# A nanobody against a TfoX/Sxy family protein

The target is a TfoX/Sxy family protein from Burkholderiaceae, or possibly one domain of it.

Target sequence: MTKRTPDPLIQHVLELMAPLATRVGPLTAKRMFGGHGLFYDGLMFGLVSDGQLYFKCDAATRAIFEAAGAQPFRYAKAQREVVMASYWSAPESCLEDAAQMAAWAQRAVEAALRLANAEVRTRRRVSRTAVDGVCSHGPPD

Starting nanobody: QVQLVESGGGLVQVGGSLRLSCVVSGSISIPLVMGWYRQAPGKRREMVADISILGTTNYAGSVKGRFTISRDNAKKTSYLQMNNVKPEDTGVYYCRLNSFGEYWGQGTQVTVSS

Here is the predicted structure of the unmutated complex.
């Protein structure tokens, strides 16, 4: 199994998320952050790194992640630890229960949509008044 | 508790137009994939159109160019605009939602008369 073998964790995750997959909104994975980013219809809502699944988290869902004992995603960059506060660990039950995976994935996509909509409104206001066009943006914490 | 309620069905003449609506209510904040399926008497339910939360659409070949699916995310509503209808479009049209599982409306009858 040395060629075309998918990463076992990412493959398992995609199989559990199958109820979200359709022809019009496919689930995809792309290599990033030393692992894989997870996208629903082109919208990033999760990632897999070092054998751990993380989901997009925003202000509306933060308390749910904290109650589940989740931790923010962190990775090493240039001898420093970077904390990506918009991604928090998924409960272990997500890997064992398709209904749990679907529920948490739905929550993550909703958070990603809320953050993407906020960014679109900000860009429209800035682009009407700014000519330089450079905008450093990412999800809040 | 999630409810899907279709409206807009009825009798339409061949070549005519009809617009179906489906409203999602209950615990889902943002419907992910909304779609329309239909079932003619004695046949299996078949896909007509799907639309993702970002607006990506897919259509059955038999309705391409005649039907248009759209959605209003603020109202949690999908629409199926049926133009140039044909007798084979007759059937019960069901709203479908794929979000935390699969959900179906009760169906609305569309009858195309000659």
């Amino acid at each position: 199994m040395t060629k075309r073998t998918p990463d076992p964790l990412i493959q398992h995750v995609l199989e559990l998320m199958a109820p979200l997959a359709t022809r019009v909104g496919p689930l995809t994975a792309k290599r990033m952050f030393g692992g894989h980013g997870l996208f629903y219809d082109g919208l990033m809502f999760g990632l897999v790194s070092d054998g751990q699944l993380y989901f997009k988290c925003d202000a509306a869902t933060r308390a749910i992640f904290e109650a589940a004992g989740a931790q923010p995603f962190r990775y090493a960059k240039a001898q420093r630890e970077v904390v990506m506060a918009s991604y928090w660990s998924a409960p272990e039950s997500c890997l064992e229960d398709a209904a749990q995976m679907a529920a948490w994935a739905q929550r993550a996509v909703e958070a990603a949509l809320r953050l993407a909509n906020a960014e679109v409104r900000t860009r429209r206001r800035v682009s009407r008044t700014a000519v330089d066009g450079v905008c450093s943006h990412g999800p809040p914490d | 508790q999630v409810q899907l309620v279709e409206s807009g069905g009825g009798l339409v003449q061949v070549g005519g137009s009809l617009r179906l609506s489906c409203v999602v209510s209950g615990s889902i904040s943002i419907p992910l994939v909304m779609g329309w399926y239909r079932q003619a008497p004695g046949k299996r339910r078949e896909m007509v159109a799907d639309i993702s939360i970002l607006g990506t659409t897919n259509y059955a070949g038999s309705v391409k160019g005649r039907f248009t699916i759209s959605r209003d995310n603020a109202k949690k509503t999908s629409y199926l605009q049926m133009n140039n209808v044909k007798p084979e479009d007759t059937g019960v049209y069901y709203c479908r939602l794929n979000s935390f599982g699969e959900y179906w409306g009760q169906g609305t009858q569309v009858t195309v008369s000659s």

Residues are numbered sequentially along each chain, without an antibody numbering scheme. The target's site includes a helical face running from Ala99 to Leu113, a stretch from Pro19 to Gly25, and the nearby Tyr40, Asp41 and Leu43. All structures and binding outcomes here are computed predictions, not measurements.

At the start, the binder's CDR1 and CDR3 loops lie against the helical face, while CDR2 meets the target's Val24, Asp41 and Leu113. Each round mutates the baseline, meaning the best binder so far.

## Round 1

How do glycine in place of Ser29 and asparagine in place of Ser52 change binding?

Result: They greatly boost predicted binding, and both enter the baseline. In CDR2, Asn52 keeps serine's contact with the target's Val24 and hydrogen bond to Asp41, and adds a hydrogen bond to the Val24 backbone. Its longer amide plausibly bridges the two partners, though Gly29, which only grazes the helix, may also contribute. Elsewhere, binder Leu32 and Leu54 gain contacts with the target's Leu20 and Leu43 respectively, while binder Ile30 leaves target Leu113.

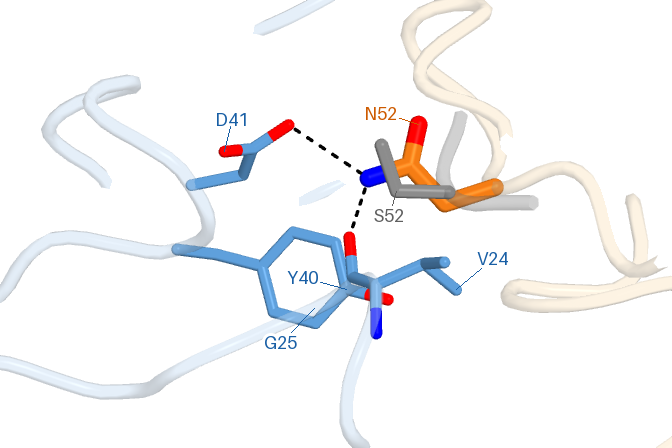
Asparagine in place of Ser52 near target Val24, Gly25, Tyr40 and Asp41, with the old side chain gray, the new one orange and the target's residues blue. These views use one predicted model apiece and draw its polar contacts as dashes; a bond that most other predictions lack is treated as absent in the text.

## Round 2

Does histidine in place of Leu54 push affinity up or down?

Result: Far down, by prediction, so Leu54 stays. This CDR2 leucine rests against the target's Asp41, Leu43 and Leu113, whereas the variant cannot be placed reliably. A polar, flat ring is probably a poor partner for the two target leucines.

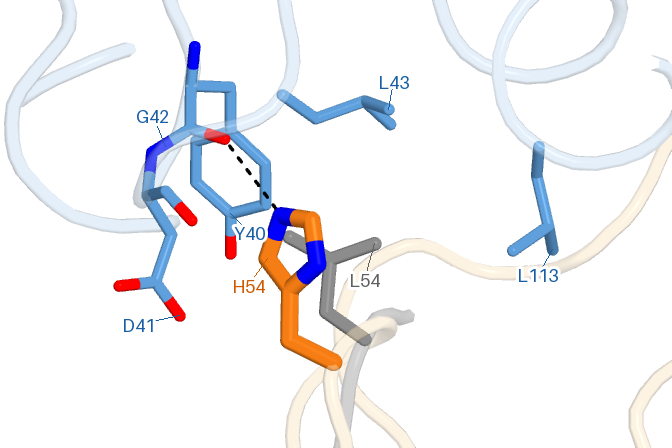
Histidine in place of Leu54, with target Tyr40, Asp41, Gly42, Leu43 and Leu113.

## Round 3

What's the verdict on glutamate in place of Asp50?

Result: Neutral, with predicted binding about unchanged, and the baseline keeps Asp50. Either acid lies against the target's Val24, so this CDR2 position seems to accommodate an extra methylene without profiting from it.

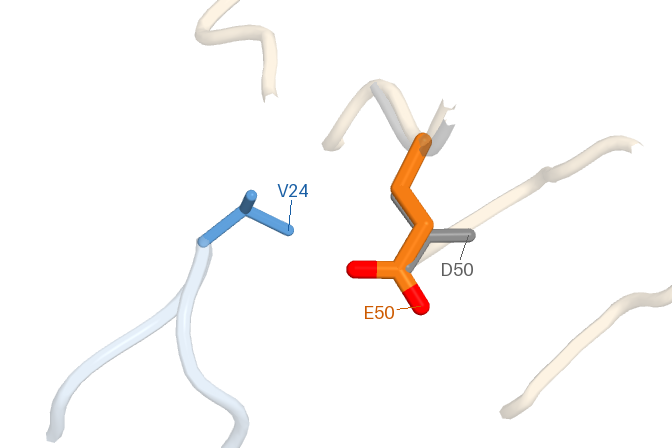
Glutamate in place of Asp50, beside target Val24.

## Round 4

How do glycine in place of Asp50 and leucine in place of Ile53 affect binding?

Result: They sharply erode predicted binding, and neither is kept. Gly50 hardly reaches the target's Val24, and Leu53 holds target Leu113 but loses isoleucine's contact with Tyr40. The binder shifts, giving up the backbone hydrogen bond from its Ile30 to target Glu110 and the contact between its Leu32 and target Leu20. Either the missing side chain or the altered branching could be responsible.

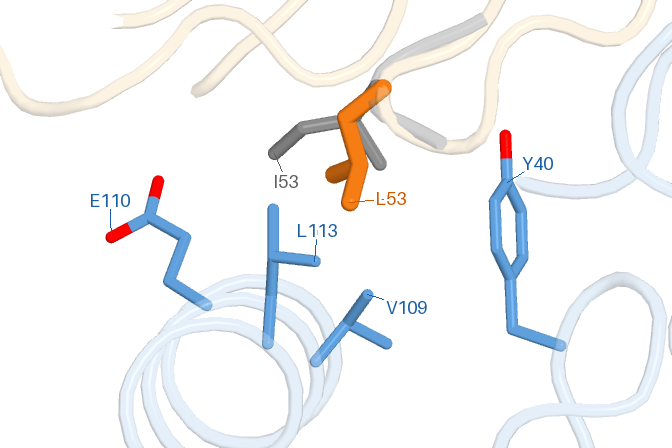
Leucine in place of Ile53, with target Tyr40, Val109, Glu110 and Leu113.

## Round 5

Would you expect aspartate in place of Asn58 and alanine in place of Phe100 to raise or lower affinity?

Result: The prediction is much lower affinity, with no dependable binding position, so the baseline stands. In CDR3, Phe100 covers the target's Ala102, Ala103 and Gln106, a surface alanine is probably too small to span. Asn58 only brushes target Arg23 and Val24, and a charge beside that valine may add to the cost.

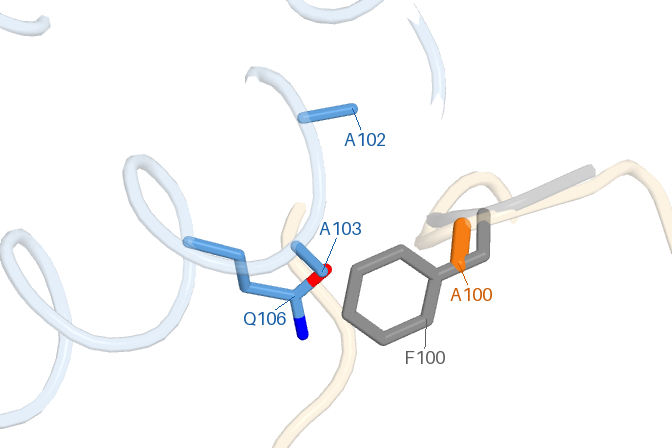
Alanine in place of Phe100, overlaid on the baseline's pose, with target Ala102, Ala103 and Gln106.

## Round 6

What's the verdict on phenylalanine in place of Thr57 and glutamate in place of Phe100?

Result: Unfavourable, with far weaker predicted binding and no trustworthy placement, so both are dropped. Glutamate would bring a charge to the target's nonpolar Ala102 and Ala103, where Phe100 sits. Thr57 scarcely meets target Val24, so its contacts say little about what a ring there does.

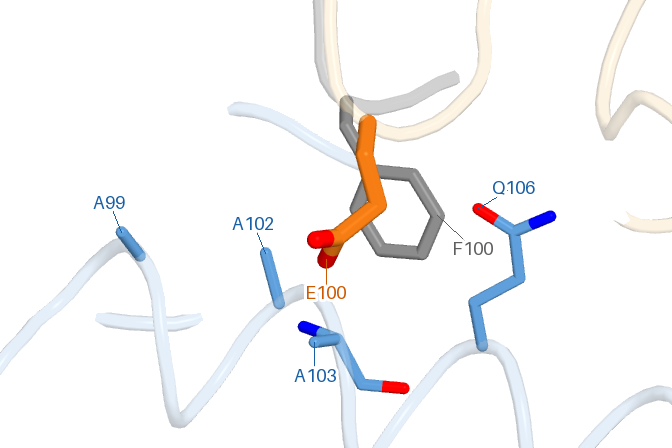
Glutamate in place of Phe100, overlaid on the baseline's pose, with target Ala99, Ala102, Ala103 and Gln106.

## Round 7

Briefly, how does tyrosine in place of Ser99 change binding?

Result: It greatly erodes predicted binding, and Ser99 remains. This CDR3 serine makes only glancing contact with the target's Leu20 and Gln106, yet the tyrosine variant finds no convincing pose. There may be too little room for a ring, or the loop's shape may depend on a small residue.

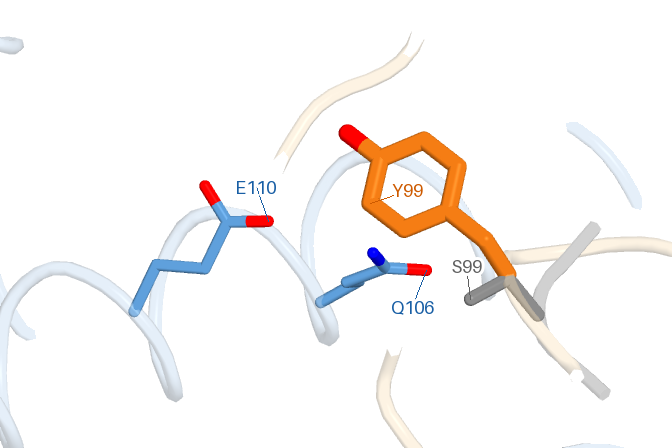
Tyrosine in place of Ser99, overlaid on the baseline's pose, with target Gln106 and Glu110.

## Round 8

Which way do serine in place of Leu32 and asparagine in place of Ile53 move affinity?

Result: Steeply down in the model, which cannot place the variant with confidence, and neither goes forward. Binder Leu32, in CDR1, nestles among the target's Leu20, Tyr40, Gln106 and Val109, while binder Ile53 lies on target Tyr40 and Leu113. Two polar replacements probably leave this largely hydrophobic patch poorly covered, though their separate costs are unknown.

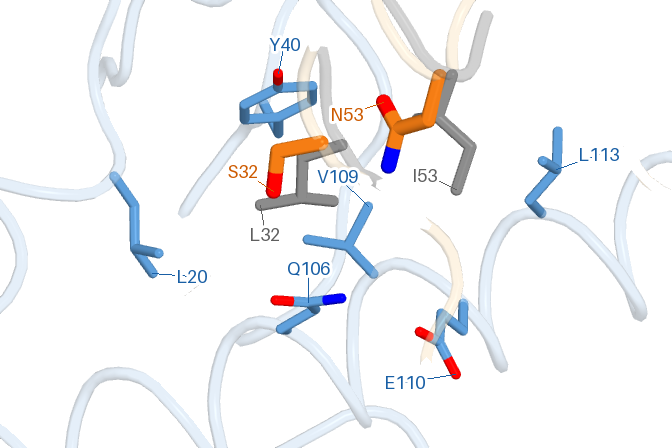
Serine in place of Leu32 and asparagine in place of Ile53, overlaid on the baseline's pose, with target Leu20, Tyr40, Gln106, Val109, Glu110 and Leu113.

## Round 9

What's the call on asparagine in place of Ile30 and histidine in place of Asn52?

Result: Unfavourable: predicted binding is far weaker, the pose is uncertain, and the baseline holds. Histidine may be unable to match the hydrogen bonds from binder Asn52 to the target's Asp41 and Val24 backbone. Binder Ile30 bonds to target Gln106 and Glu110 through its backbone, so any harm there might come from reshaping CDR1.

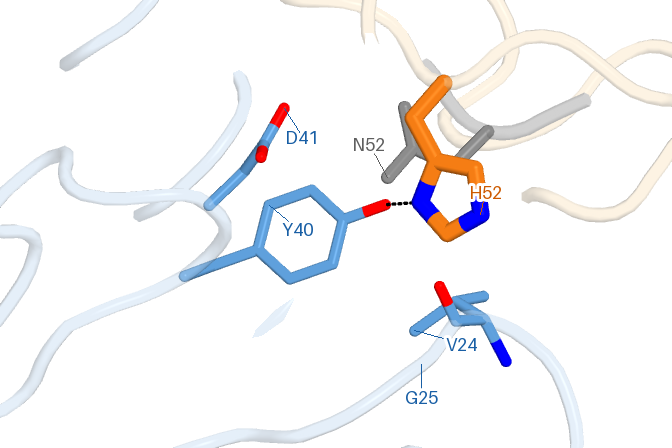
Histidine in place of Asn52, with target Val24, Gly25, Tyr40 and Asp41.

## Round 10

What do isoleucine in place of Leu32 and asparagine in place of Ser99 do to binding?

Result: They erode it heavily in the prediction, and both are discarded. The binder adopts a different pose, with Ile32 retaining the target's Tyr40 and Val109 but losing Leu20 and Gln106. Asn99 skims target Pro26 and Tyr40 instead of Leu20 and Gln106. Leucine's shape may matter as well as its hydrophobicity, but enlarging residue 99 could equally explain the move.

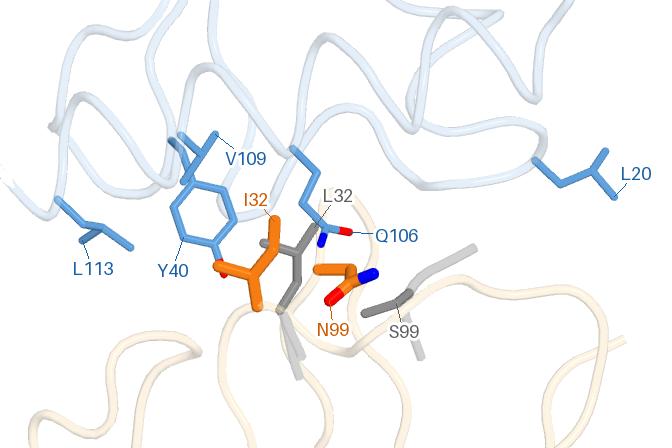
Isoleucine in place of Leu32 and asparagine in place of Ser99, with target Leu20, Tyr40, Gln106, Val109 and Leu113.

## Round 11

In your view, does valine in place of Asn58 push affinity up or down?

Result: Up, by prediction, and Val58 joins the baseline. Where asparagine only brushes the target's Arg23 and Val24, valine settles against both. A nonpolar side chain plausibly suits the target valine and the hydrocarbon stem of the arginine. Binder Thr56 also gains contact with target Val24, while binder Val33 loses touch with target Thr22.

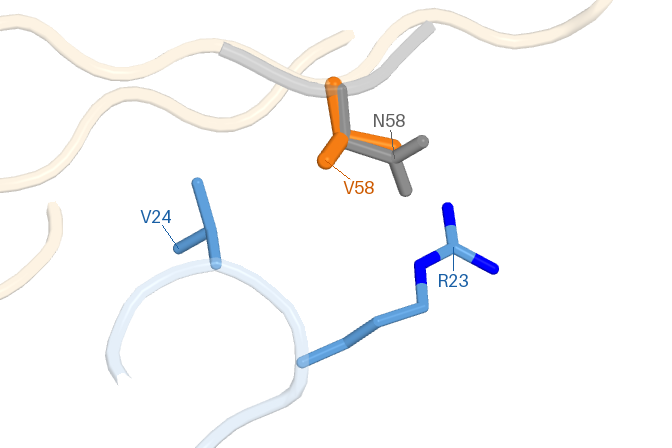
Valine in place of Asn58, with target Arg23 and Val24.

## Round 12

What's the verdict on lysine in place of Gly29 and glutamine in place of Ser99?

Result: Unfavourable, with much weaker predicted binding and no reliable pose, so neither is adopted. In this baseline Ser99 hydrogen bonds to the target's Gln106, and glutamine may be too long to do so, in keeping with the other larger replacements there. Gly29 lies at the fringe of target Gln106 and Glu110, and lysine's own effect cannot be separated out.

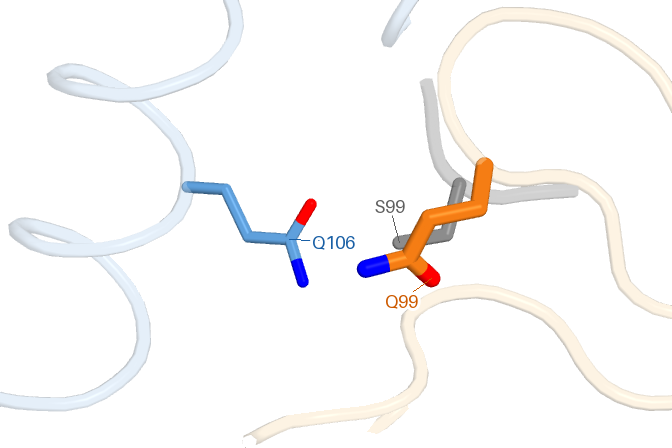
Glutamine in place of Ser99, overlaid on the baseline's pose, with target Gln106.

## Round 13

In short, how do tyrosine in place of Thr56 and glutamate in place of Val58 change binding?

Result: They severely erode predicted binding, leaving the pose in doubt and the baseline unchanged. Binder Thr56 touches the target's Val24 and hydrogen bonds to Asp41, and tyrosine would carry its hydroxyl much farther out. Glutamate replaces Val58's nonpolar contact with a charge. Despite target Arg23 nearby, neither variant with an acid at 58 fares well, although each carries a second mutation.

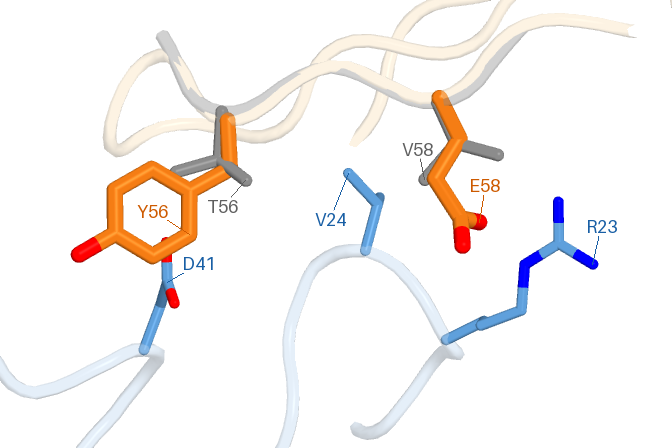
Tyrosine in place of Thr56 and glutamate in place of Val58, overlaid on the baseline's pose, with target Arg23, Val24 and Asp41.

## Round 14

Does serine in place of Thr56 send affinity up or down?

Result: Neither direction, the prediction suggests, and Thr56 is retained. Serine preserves the hydrogen bond to the target's Asp41 but loses the contact with Val24. The short hydroxyl side chain therefore seems to matter more than threonine's methyl group.

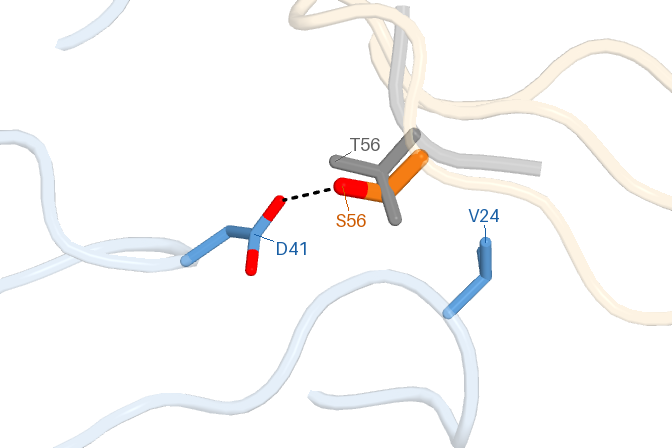
Serine in place of Thr56, with target Val24 and Asp41.

## Round 15

What's the verdict on leucine in place of Gly29 and valine in place of Phe100?

Result: Favourable: predicted binding improves, and both enter the baseline. Leu29 lies against the target's Gln106, which glycine only grazes. Val100 keeps target Ala102 but gives up phenylalanine's contacts with Ala103 and Gln106. Leucine may compensate on that side of the helix, but neither mutation can be credited alone.

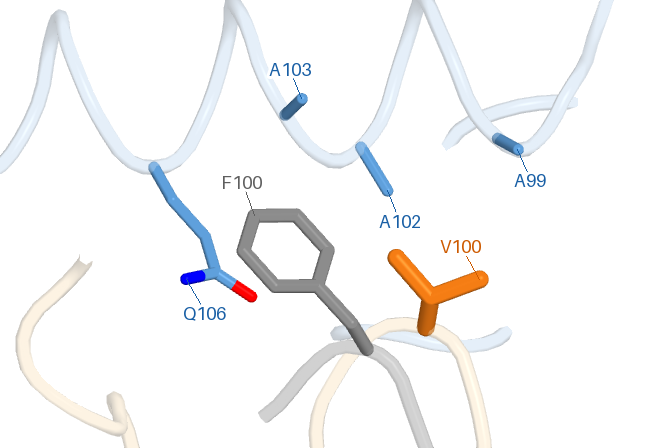
Valine in place of Phe100, with target Ala99, Ala102, Ala103 and Gln106.

## The best design

The round 15 design is best overall, with a confidently modelled interface and far better predicted binding than the start. It carries leucine in place of Ser29, asparagine in place of Ser52, valine in place of Asn58 and valine in place of Phe100.

Final nanobody: QVQLVESGGGLVQVGGSLRLSCVVSGSILIPLVMGWYRQAPGKRREMVADINILGTTVYAGSVKGRFTISRDNAKKTSYLQMNNVKPEDTGVYYCRLNSVGEYWGQGTQVTVSS

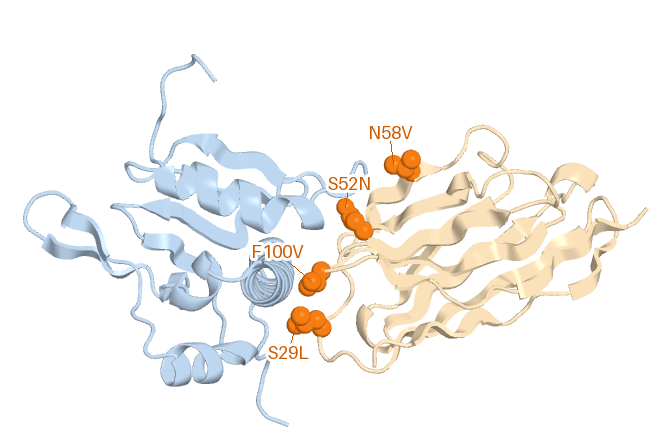
The whole final complex, with the target pale blue, the binder pale orange and the side chains that differ from the start as orange spheres.

## What does this target want from a binder?

The predictions favour hydrophobic cover from binder Leu32, Ile53 and Leu54 over the patch formed by target Leu20, Tyr40, Leu43, Val109 and Leu113. Around the target's Val24 and Asp41, they favour asparagine at binder position 52, a small hydroxyl side chain at 56 and valine at 58, with either acid acceptable at 50.

Along the target helix, they favour a backbone hydrogen bond from binder Ile30 to Glu110, a small serine at 99 bonding to Gln106, and nonpolar side chains at 29 and 100. Position 100 need not be aromatic, at least alongside Leu29.

The clearest things to avoid, each tested alone, are histidine at 54 and tyrosine at 99. Paired mutations also caution against polar residues or altered branching at 32 and 53, rings at 52 and 56, acids at 58, longer side chains at 99, and alanine or glutamate at 100.